Swaps in a minibinder against a bacterial CinA C-terminal domain-containing protein

The target was a bacterial CinA C-terminal domain-containing protein.

Target sequence: MAREGLTVSVAESATGGMLGALITDRPGSSAYFLGGVIAYADEAKRDELGVPAALLTRYGAVSREVAVAMAEGARKRFGTALAASTTGIAGPDSDGSAKPVGLTYIAIASDWGKRCEEYMFTGDRWSNRRQATTQALELLLEEARAGAGRQTRKPA

Starting binder: MKPELKAEVRRDEETGRLYAVATWTFPDGRQIVVALPIDDRERDFKDALLLVQLAAVNEVARQ

Modelled complex:
């Protein structure tokens, strides 16, 4: 499928498909959005996104390292210029680790680099997932603007 | 020198409908304008403004 512009895909864990739903709720998103993976279980992260098992073992699913690997996996799987990932602990229960409820990593992988940010959300389960979704859009927009800025800086 | 991306909510005065509108202005004066309707159920326009800007960035990249 031929790329037109700065195409986007997603890899969602804690957000459970909310990010993809938010993007596709707007008419015209098919021009840039190719799709995504809901990789809720660790097996899905490995099998569908190529997250190395060693990262899951060493850092856990809710980690910078796994968030970056998820975003890279989606970018490669869908062949997009950018991909966003979300992994976190929405609550009310923890994931069994010492990591606190609300901890969330959001990563962007792109043709020009990788970025990951850590968030601590303090709402209920739905609010935490919703906040993660909006923050992923914010981060995605920041990186997409950086990519478009590189195009507009090309000299004649 | 830098391209400017601005986004705002506008009301169509004839229909009363709200739109998220992004305008990307380039140093040479060229503009790309994208508008997306805002759902009547939306109470917070943050996501609509983010999404219209993403659409505008994608449109620029397709030039």
């Amino acid at each position: 499928m031929a790329r037109e512009g700065l195409t986007v895909s997603v890899a969602e864990s804690a957000t459970g498909g909310m990010l993809g739903a938010l993007i596709t709720d707007r008419p015209g998103s098919s021009a840039y959005f190719l799709g995504g993976v809901i990789a809720y279980a660790d097996e899905a992260k490995r099998d569908e996104l190529g997250v190395p098992a060693a990262l899951l073992t060493r850092y856990g699913a809710v980690s910078r390292e796994v968030a970056v690997a998820m975003a890279e996996g989606a970018r490669k799987r869908f062949g997009t210029a950018l991909a966003a990932s979300t992994t976190g602990i929405a609550g009310p229960d923890s994931d069994g680790s010492a990591k606190p409820v609300g901890l969330t990593y959001i990563a962007i992988a792109s043709d020009w680099g990788k970025r990951c940010e850590e968030y601590m959300f303090t709402g209920d389960r739905w609010s935490n997932r919703r906040q993660a979704t909006t923050q992923a859009l914010e981060l995605l927009l920041e990186e997409a603007r950086a990519g478009a800025g590189r195009q507009t800086r090309k000299p004649a | 020198m830098k391209p400017e991306l601005k986004a705002e909510v506008r009301r169509d005065e004839e229909t009363g409908r709200l739109y998220a509108v992004a305008t990307w202005t380039f140093p040479d004066g060229r503009q790309i304008v994208v508008a997306l309707p805002i759902d009547d159920r939306e109470r917070d326009f943050k996501d609509a403004l983010l999404l219209v800007q993403l659409a505008a960035v994608n449109e620029v990249a397709r030039q």

All structures and outcomes here are computed predictions, not measurements.

Variant 1. After Q53F, the binder was predicted to bind far more loosely. Gln53, on the binder's helix, had rested against the target's Leu141, and with phenylalanine there the complex could not be modelled reliably. A rigid ring may have been too bulky for the site. The starting design remained the baseline.

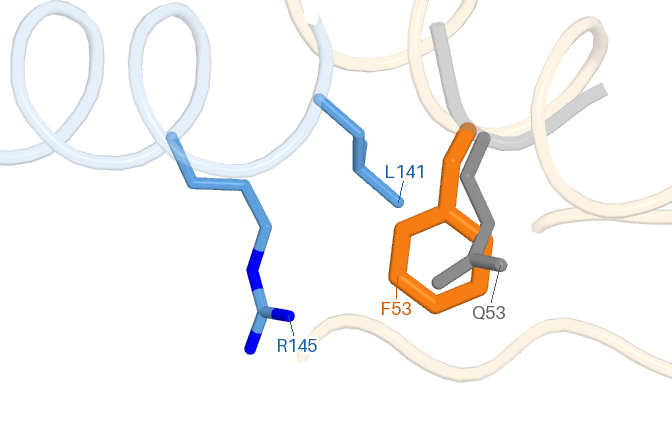
Q53F near target Leu141 and Arg145, with the old side chain in gray, the new one in orange and target residues in blue. Each close-up shows one of several predicted models, with close polar atoms joined by dashes; the description keeps to bonds found in a majority of the models.

Variant 2. Swapping in R62Y gave what was expected to be a weaker binder, and it was not kept. Arg62, at the end of the helix, had lain against the target's Glu4. Tyrosine only grazed target Thr152, and the binder shifted position. A positive side chain probably suited the acidic neighbor better.

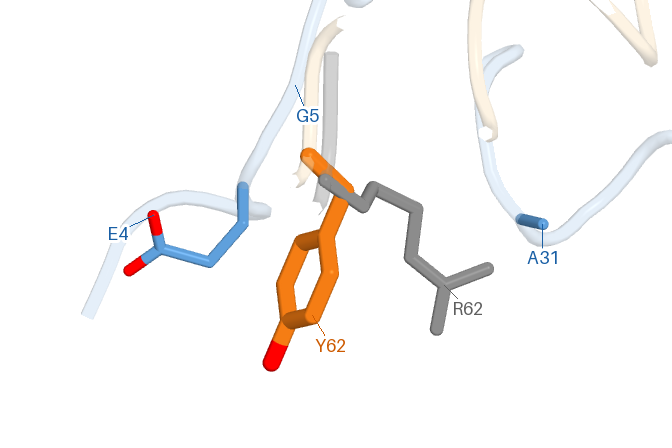
R62Y with target Glu4, Gly5 and Ala31.

Variant 3. L51F weakened predicted affinity and was dropped. Leu51 of the binder's helix had nestled among the target's Leu22, Ile23, Arg26 and Leu137. Phenylalanine left the binder's placement uncertain, suggesting that this largely hydrophobic patch had room for leucine but not for a ring.

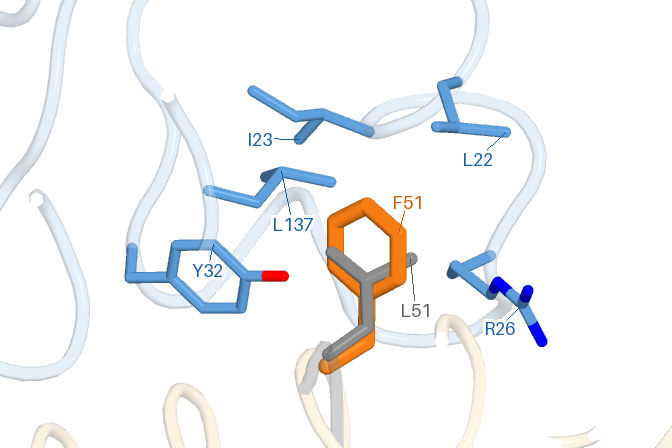
L51F with target Leu22, Ile23, Arg26, Tyr32 and Leu137.

Variant 4. E59Q/A61S appeared beneficial to predicted binding and became the baseline. Both swaps lay late in the helix. Ser61 kept alanine's contacts with the target's Gly5 and Leu6 and added a hydrogen bond to the Leu6 backbone, as a small hydroxyl can beside an exposed loop. Position 59 had no lasting target contact as either residue. The new bond was a plausible cause, but neither swap was tested alone.

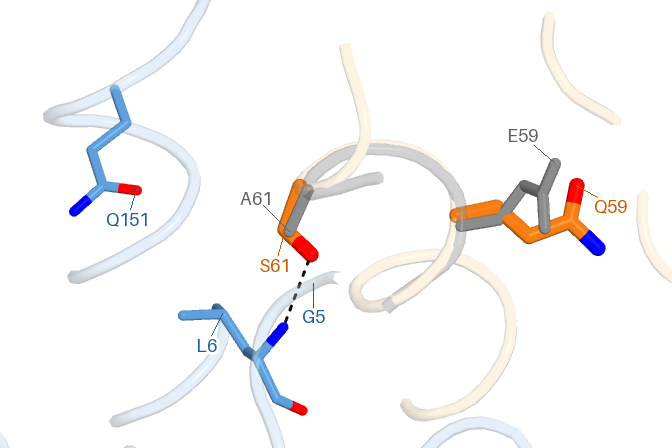
E59Q/A61S with target Gly5, Leu6 and Gln151.

Variant 5. With L5V/L50F, computed affinity fell far below the baseline, which stood. The binder's Leu5, on its first strand, had touched target Arg145, and its helical Leu50 had lain against target Leu137 and Glu138. No dependable arrangement emerged for the variant. Crowding by the ring or the shorter reach of valine could have been responsible.

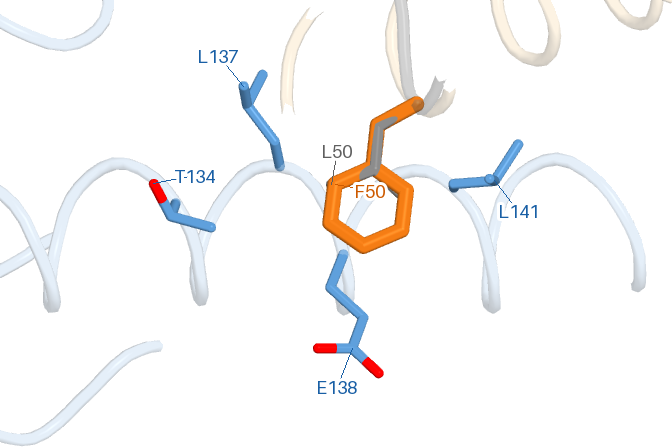
L50F with target Thr134, Leu137, Glu138 and Leu141.

Variant 6. The K46P/L51F variant was predicted to be much less able to bind and was discarded. Lys46 of the binder's helix had touched target Thr134 and formed a salt bridge with Glu138, while Leu51 had filled the patch around target Ile23. Again the complex was unresolved. L51F had already been unfavorable alone, and proline probably added to the damage by removing the charge and straining the helix.

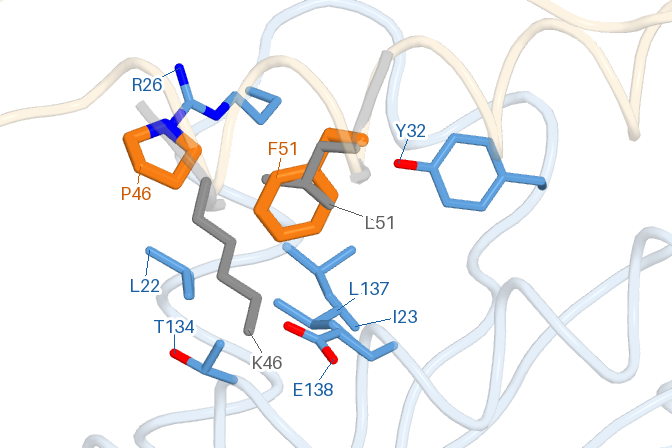
K46P/L51F with target Leu22, Ile23, Arg26, Tyr32, Thr134, Leu137 and Glu138.

Variant 7. After Q53M, the binder was predicted to bind more loosely, so Gln53 stayed. Methionine met the target's Leu141 just as glutamine had, and the contacts did not explain the loss. Taken with Q53F, it hinted that the position favored a polar tip despite its hydrophobic neighbor.

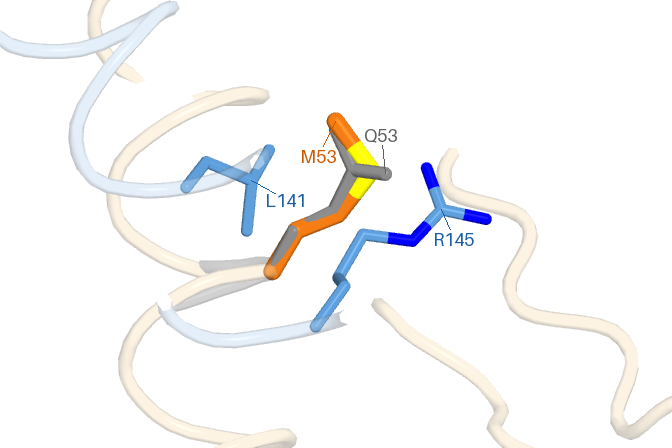
Q53M with target Leu141 and Arg145.

Variant 8. Swapping in A55Y/N58M gave a stronger predicted binder, which became the baseline. On the helix, Ala55 had only brushed the target's Tyr32, whereas Tyr55 lay against both Tyr32 and Gly28. Asn58 had hydrogen-bonded to the backbone of target Glu4 and Leu6; Met58 traded those bonds for nonpolar contact with Leu6 and kept contact with Tyr32. The binder's Leu54 also gained contact with target Leu141. Together, the swaps seemed to bury more hydrophobic surface.

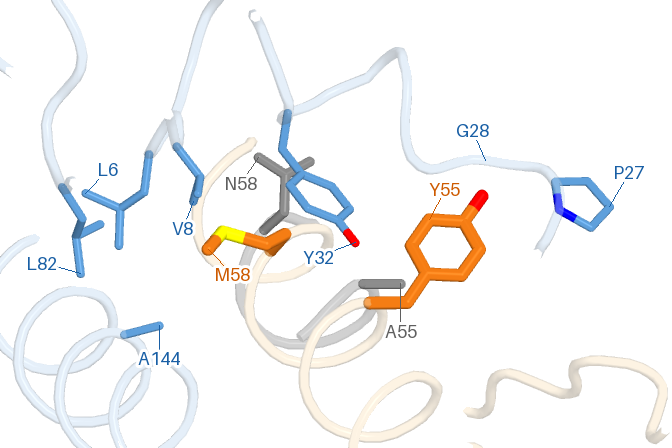
A55Y/N58M with target Leu6, Val8, Pro27, Gly28, Tyr32, Leu82 and Ala144.

Variant 9. V57P/S61A sharply weakened predicted affinity and was not adopted. The binder's Val57 had sat against target Ala144 and Arg145, and Ser61 had bonded to the target's Leu6 backbone. The variant could not be placed with any certainty. Since the starting design had tolerated Ala61, a mid-helix proline was the likelier cause, though the swaps were not separated.

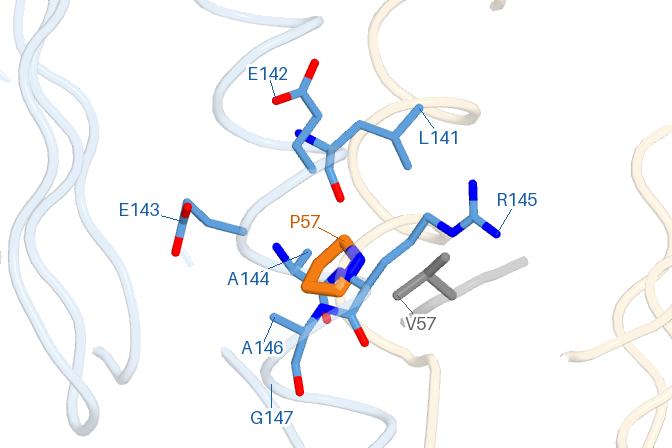
V57P, laid onto the baseline's pose, with target Leu141, Glu142, Glu143, Ala144, Arg145, Ala146 and Gly147.

Variant 10. W24Y appeared beneficial to modelled binding and was carried forward. Trp24, on the binder's second strand, had touched target Ala148, while Tyr24 made no persistent target contact. Elsewhere, the binder's Asp47 regained a salt bridge with target Arg130 that the starting design had shown. The benefit may have been indirect, with the smaller ring letting the helix settle differently.

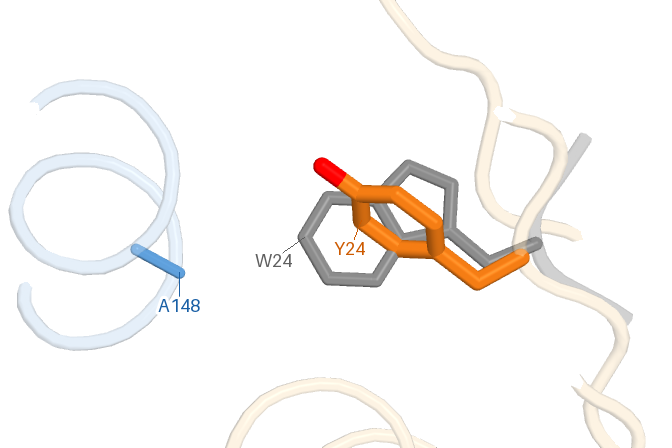
W24Y with target Ala148.

Variant 11. With L51Q/S61D, predicted affinity diminished, and the baseline held. Gln51 gave up leucine's contacts with target Ile23 and Leu137 for hydrogen bonds to Arg26 and the Leu22 backbone. Asp61 still touched target Gly5 but bonded to the backbone of Gly149 instead of Leu6. The binder's Met58 and Val60 also reached target Val8 and Ala148, respectively. These additions apparently did not repay the lost contacts, though either swap could have carried the cost.

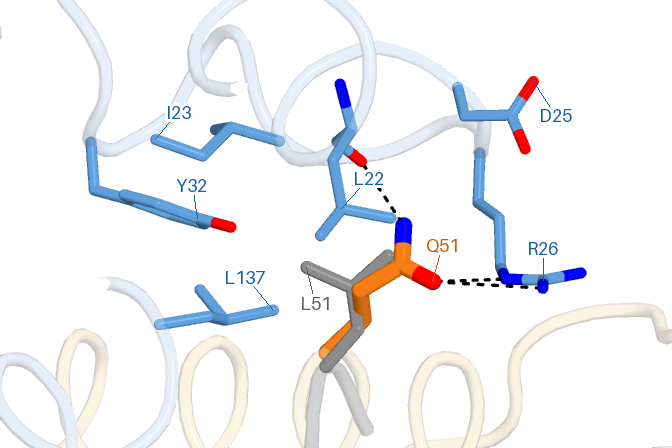
L51Q with target Leu22, Ile23, Asp25, Arg26, Tyr32 and Leu137.

Variant 12. The F26H/S61I variant was expected to be far less able to bind and was set aside. Position 26, on the binder's second strand, only skimmed target Thr152 with either ring. Ile61 touched target Leu6 and Gln151 but lost Gly5 and the backbone hydrogen bond, while the binder's Met58 picked up target Thr7. A bulky, branched residue probably fitted poorly against the loop, although His26 could also have disturbed the binder's fold.

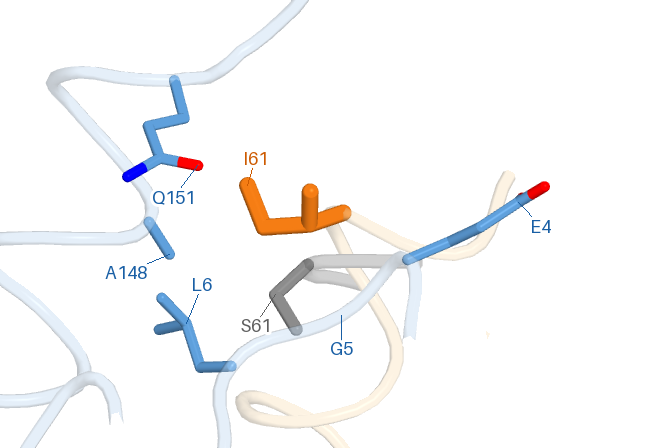
S61I with target Glu4, Gly5, Leu6, Ala148 and Gln151.

Variant 13. After L5D, the binder was expected to bind more loosely, and Leu5 was retained. Aspartate turned this strand position's contact with target Arg145 into a salt bridge, and the binder's Gln53 gained a hydrogen bond to the same arginine. Exposed charge pairs often yield little because both partners must shed water, and leucine's nonpolar contact may have been worth more.

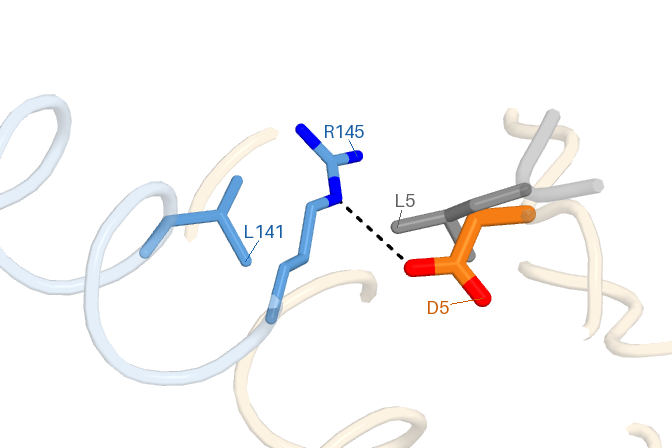
L5D with target Leu141 and Arg145.

Variant 14. Swapping in A48Q/Q53L gave a weaker predicted binder, leaving the baseline unchanged. On the helix, position 48 stayed in marginal contact with target Arg26, and Leu53 kept the contact with target Leu141. However, Glu42, in a binder loop, lost its salt bridge with Arg26. That loss may have mattered, as may the nonpolar residue at 53, but the two swaps could not be disentangled.

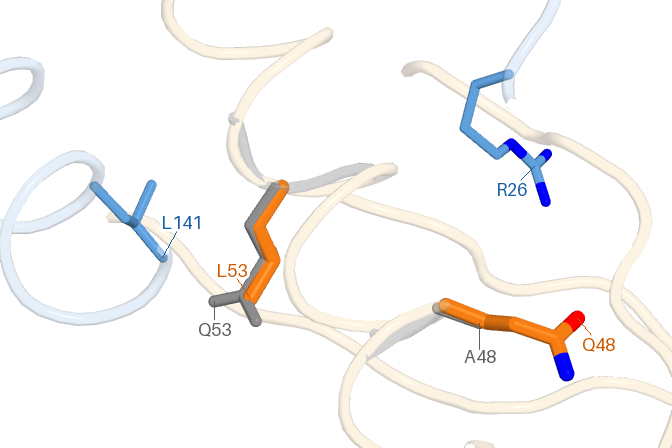
A48Q/Q53L with target Arg26 and Leu141.

Variant 15. Y55A left predicted affinity about as it was, and the baseline kept Tyr55. The tyrosine had been lying against the target's Gly28, whereas alanine merely brushed Tyr32. The ring thus seemed dispensable at this stage, which suggested that N58M had supplied more of the gain in variant 8.

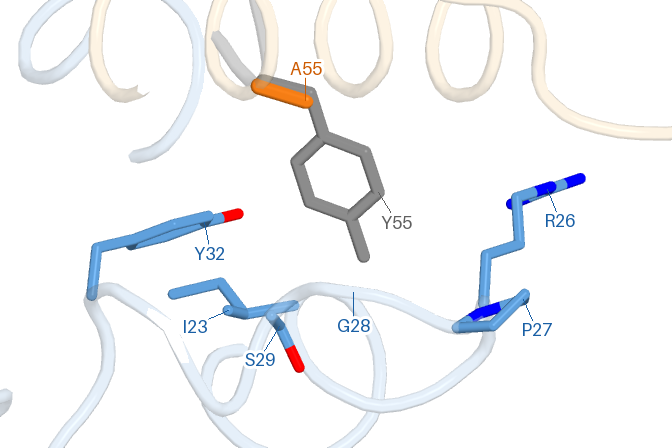
Y55A with target Ile23, Arg26, Pro27, Gly28, Ser29 and Tyr32.

Variant 16. A48V appeared beneficial to predicted binding and became the baseline. Like alanine, valine made only glancing contact with target Arg26. Elsewhere, the binder's Tyr55 gained a hydrogen bond to the target's Ser29 backbone, and its Leu51 lost contact with target Leu137. A small reseating of the helix was possible, but the contacts at 48 did not account for the gain.

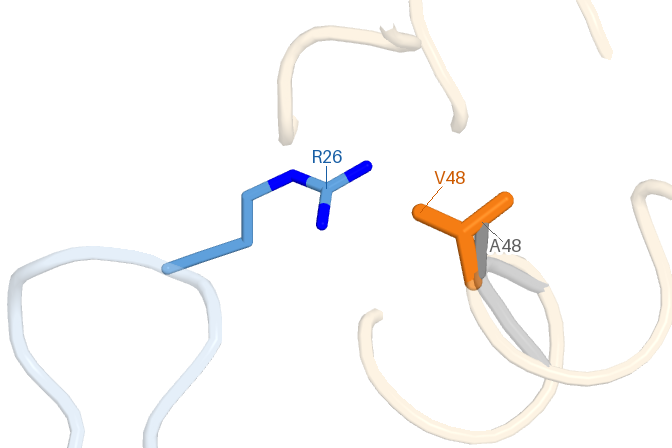
A48V with target Arg26.

Variant 16 was the best design overall, carrying W24Y/A48V/A55Y/N58M/E59Q/A61S. It was predicted to bind far better than the starting design, with a confidently modelled interface.

Final binder: MKPELKAEVRRDEETGRLYAVATYTFPDGRQIVVALPIDDRERDFKDVLLLVQLYAVMQVSRQ

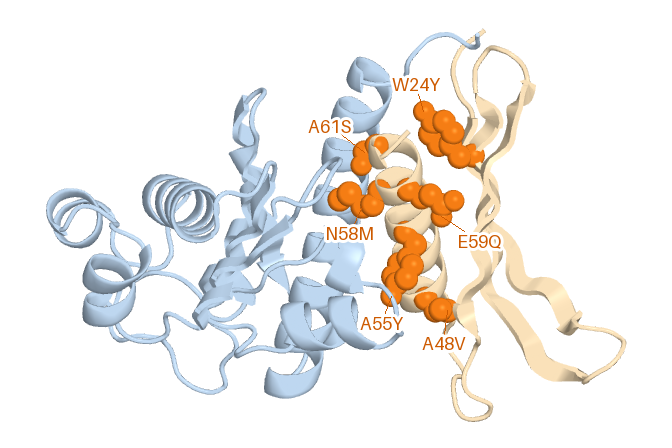
The final complex, with the target in pale blue, the binder in pale orange and side chains that differ from the start as orange spheres.

Against this target, the predictions favored an unbroken helix with an aliphatic face. The binder's Leu50 met target Leu137 and Glu138, Leu51 met Ile23 and Arg26, Leu54 met Tyr32 and Leu141, Val57 met Ala144 and Arg145, and Met58 met Leu6 and Tyr32. From a strand, binder Leu5 added nonpolar contact with target Arg145.

At one end of that face, the favored designs paired binder Glu42, Lys46 and Asp47 with target Arg26, Glu138 and Arg130, respectively. At the other, they placed a small hydroxyl, Ser61, against the target's Leu6 backbone and Arg62 beside target Glu4. Glutamine was preferred at binder position 53, and Tyr24 and Val48 seemed to help indirectly. Tyr55 ended up bonding to the backbone of target Arg26, Pro27 and Ser29, though it had been replaceable before Val48 arrived.

The predictions disfavored aromatic rings at binder positions 51, 53 and 62, methionine at 53 and aspartate at 5. On the evidence of paired swaps only, they also argued against helix prolines, phenylalanine at 50, glutamine at 51, leucine at 53, and aspartate or isoleucine at 61. New polar bonds did not reliably make up for lost hydrophobic contact.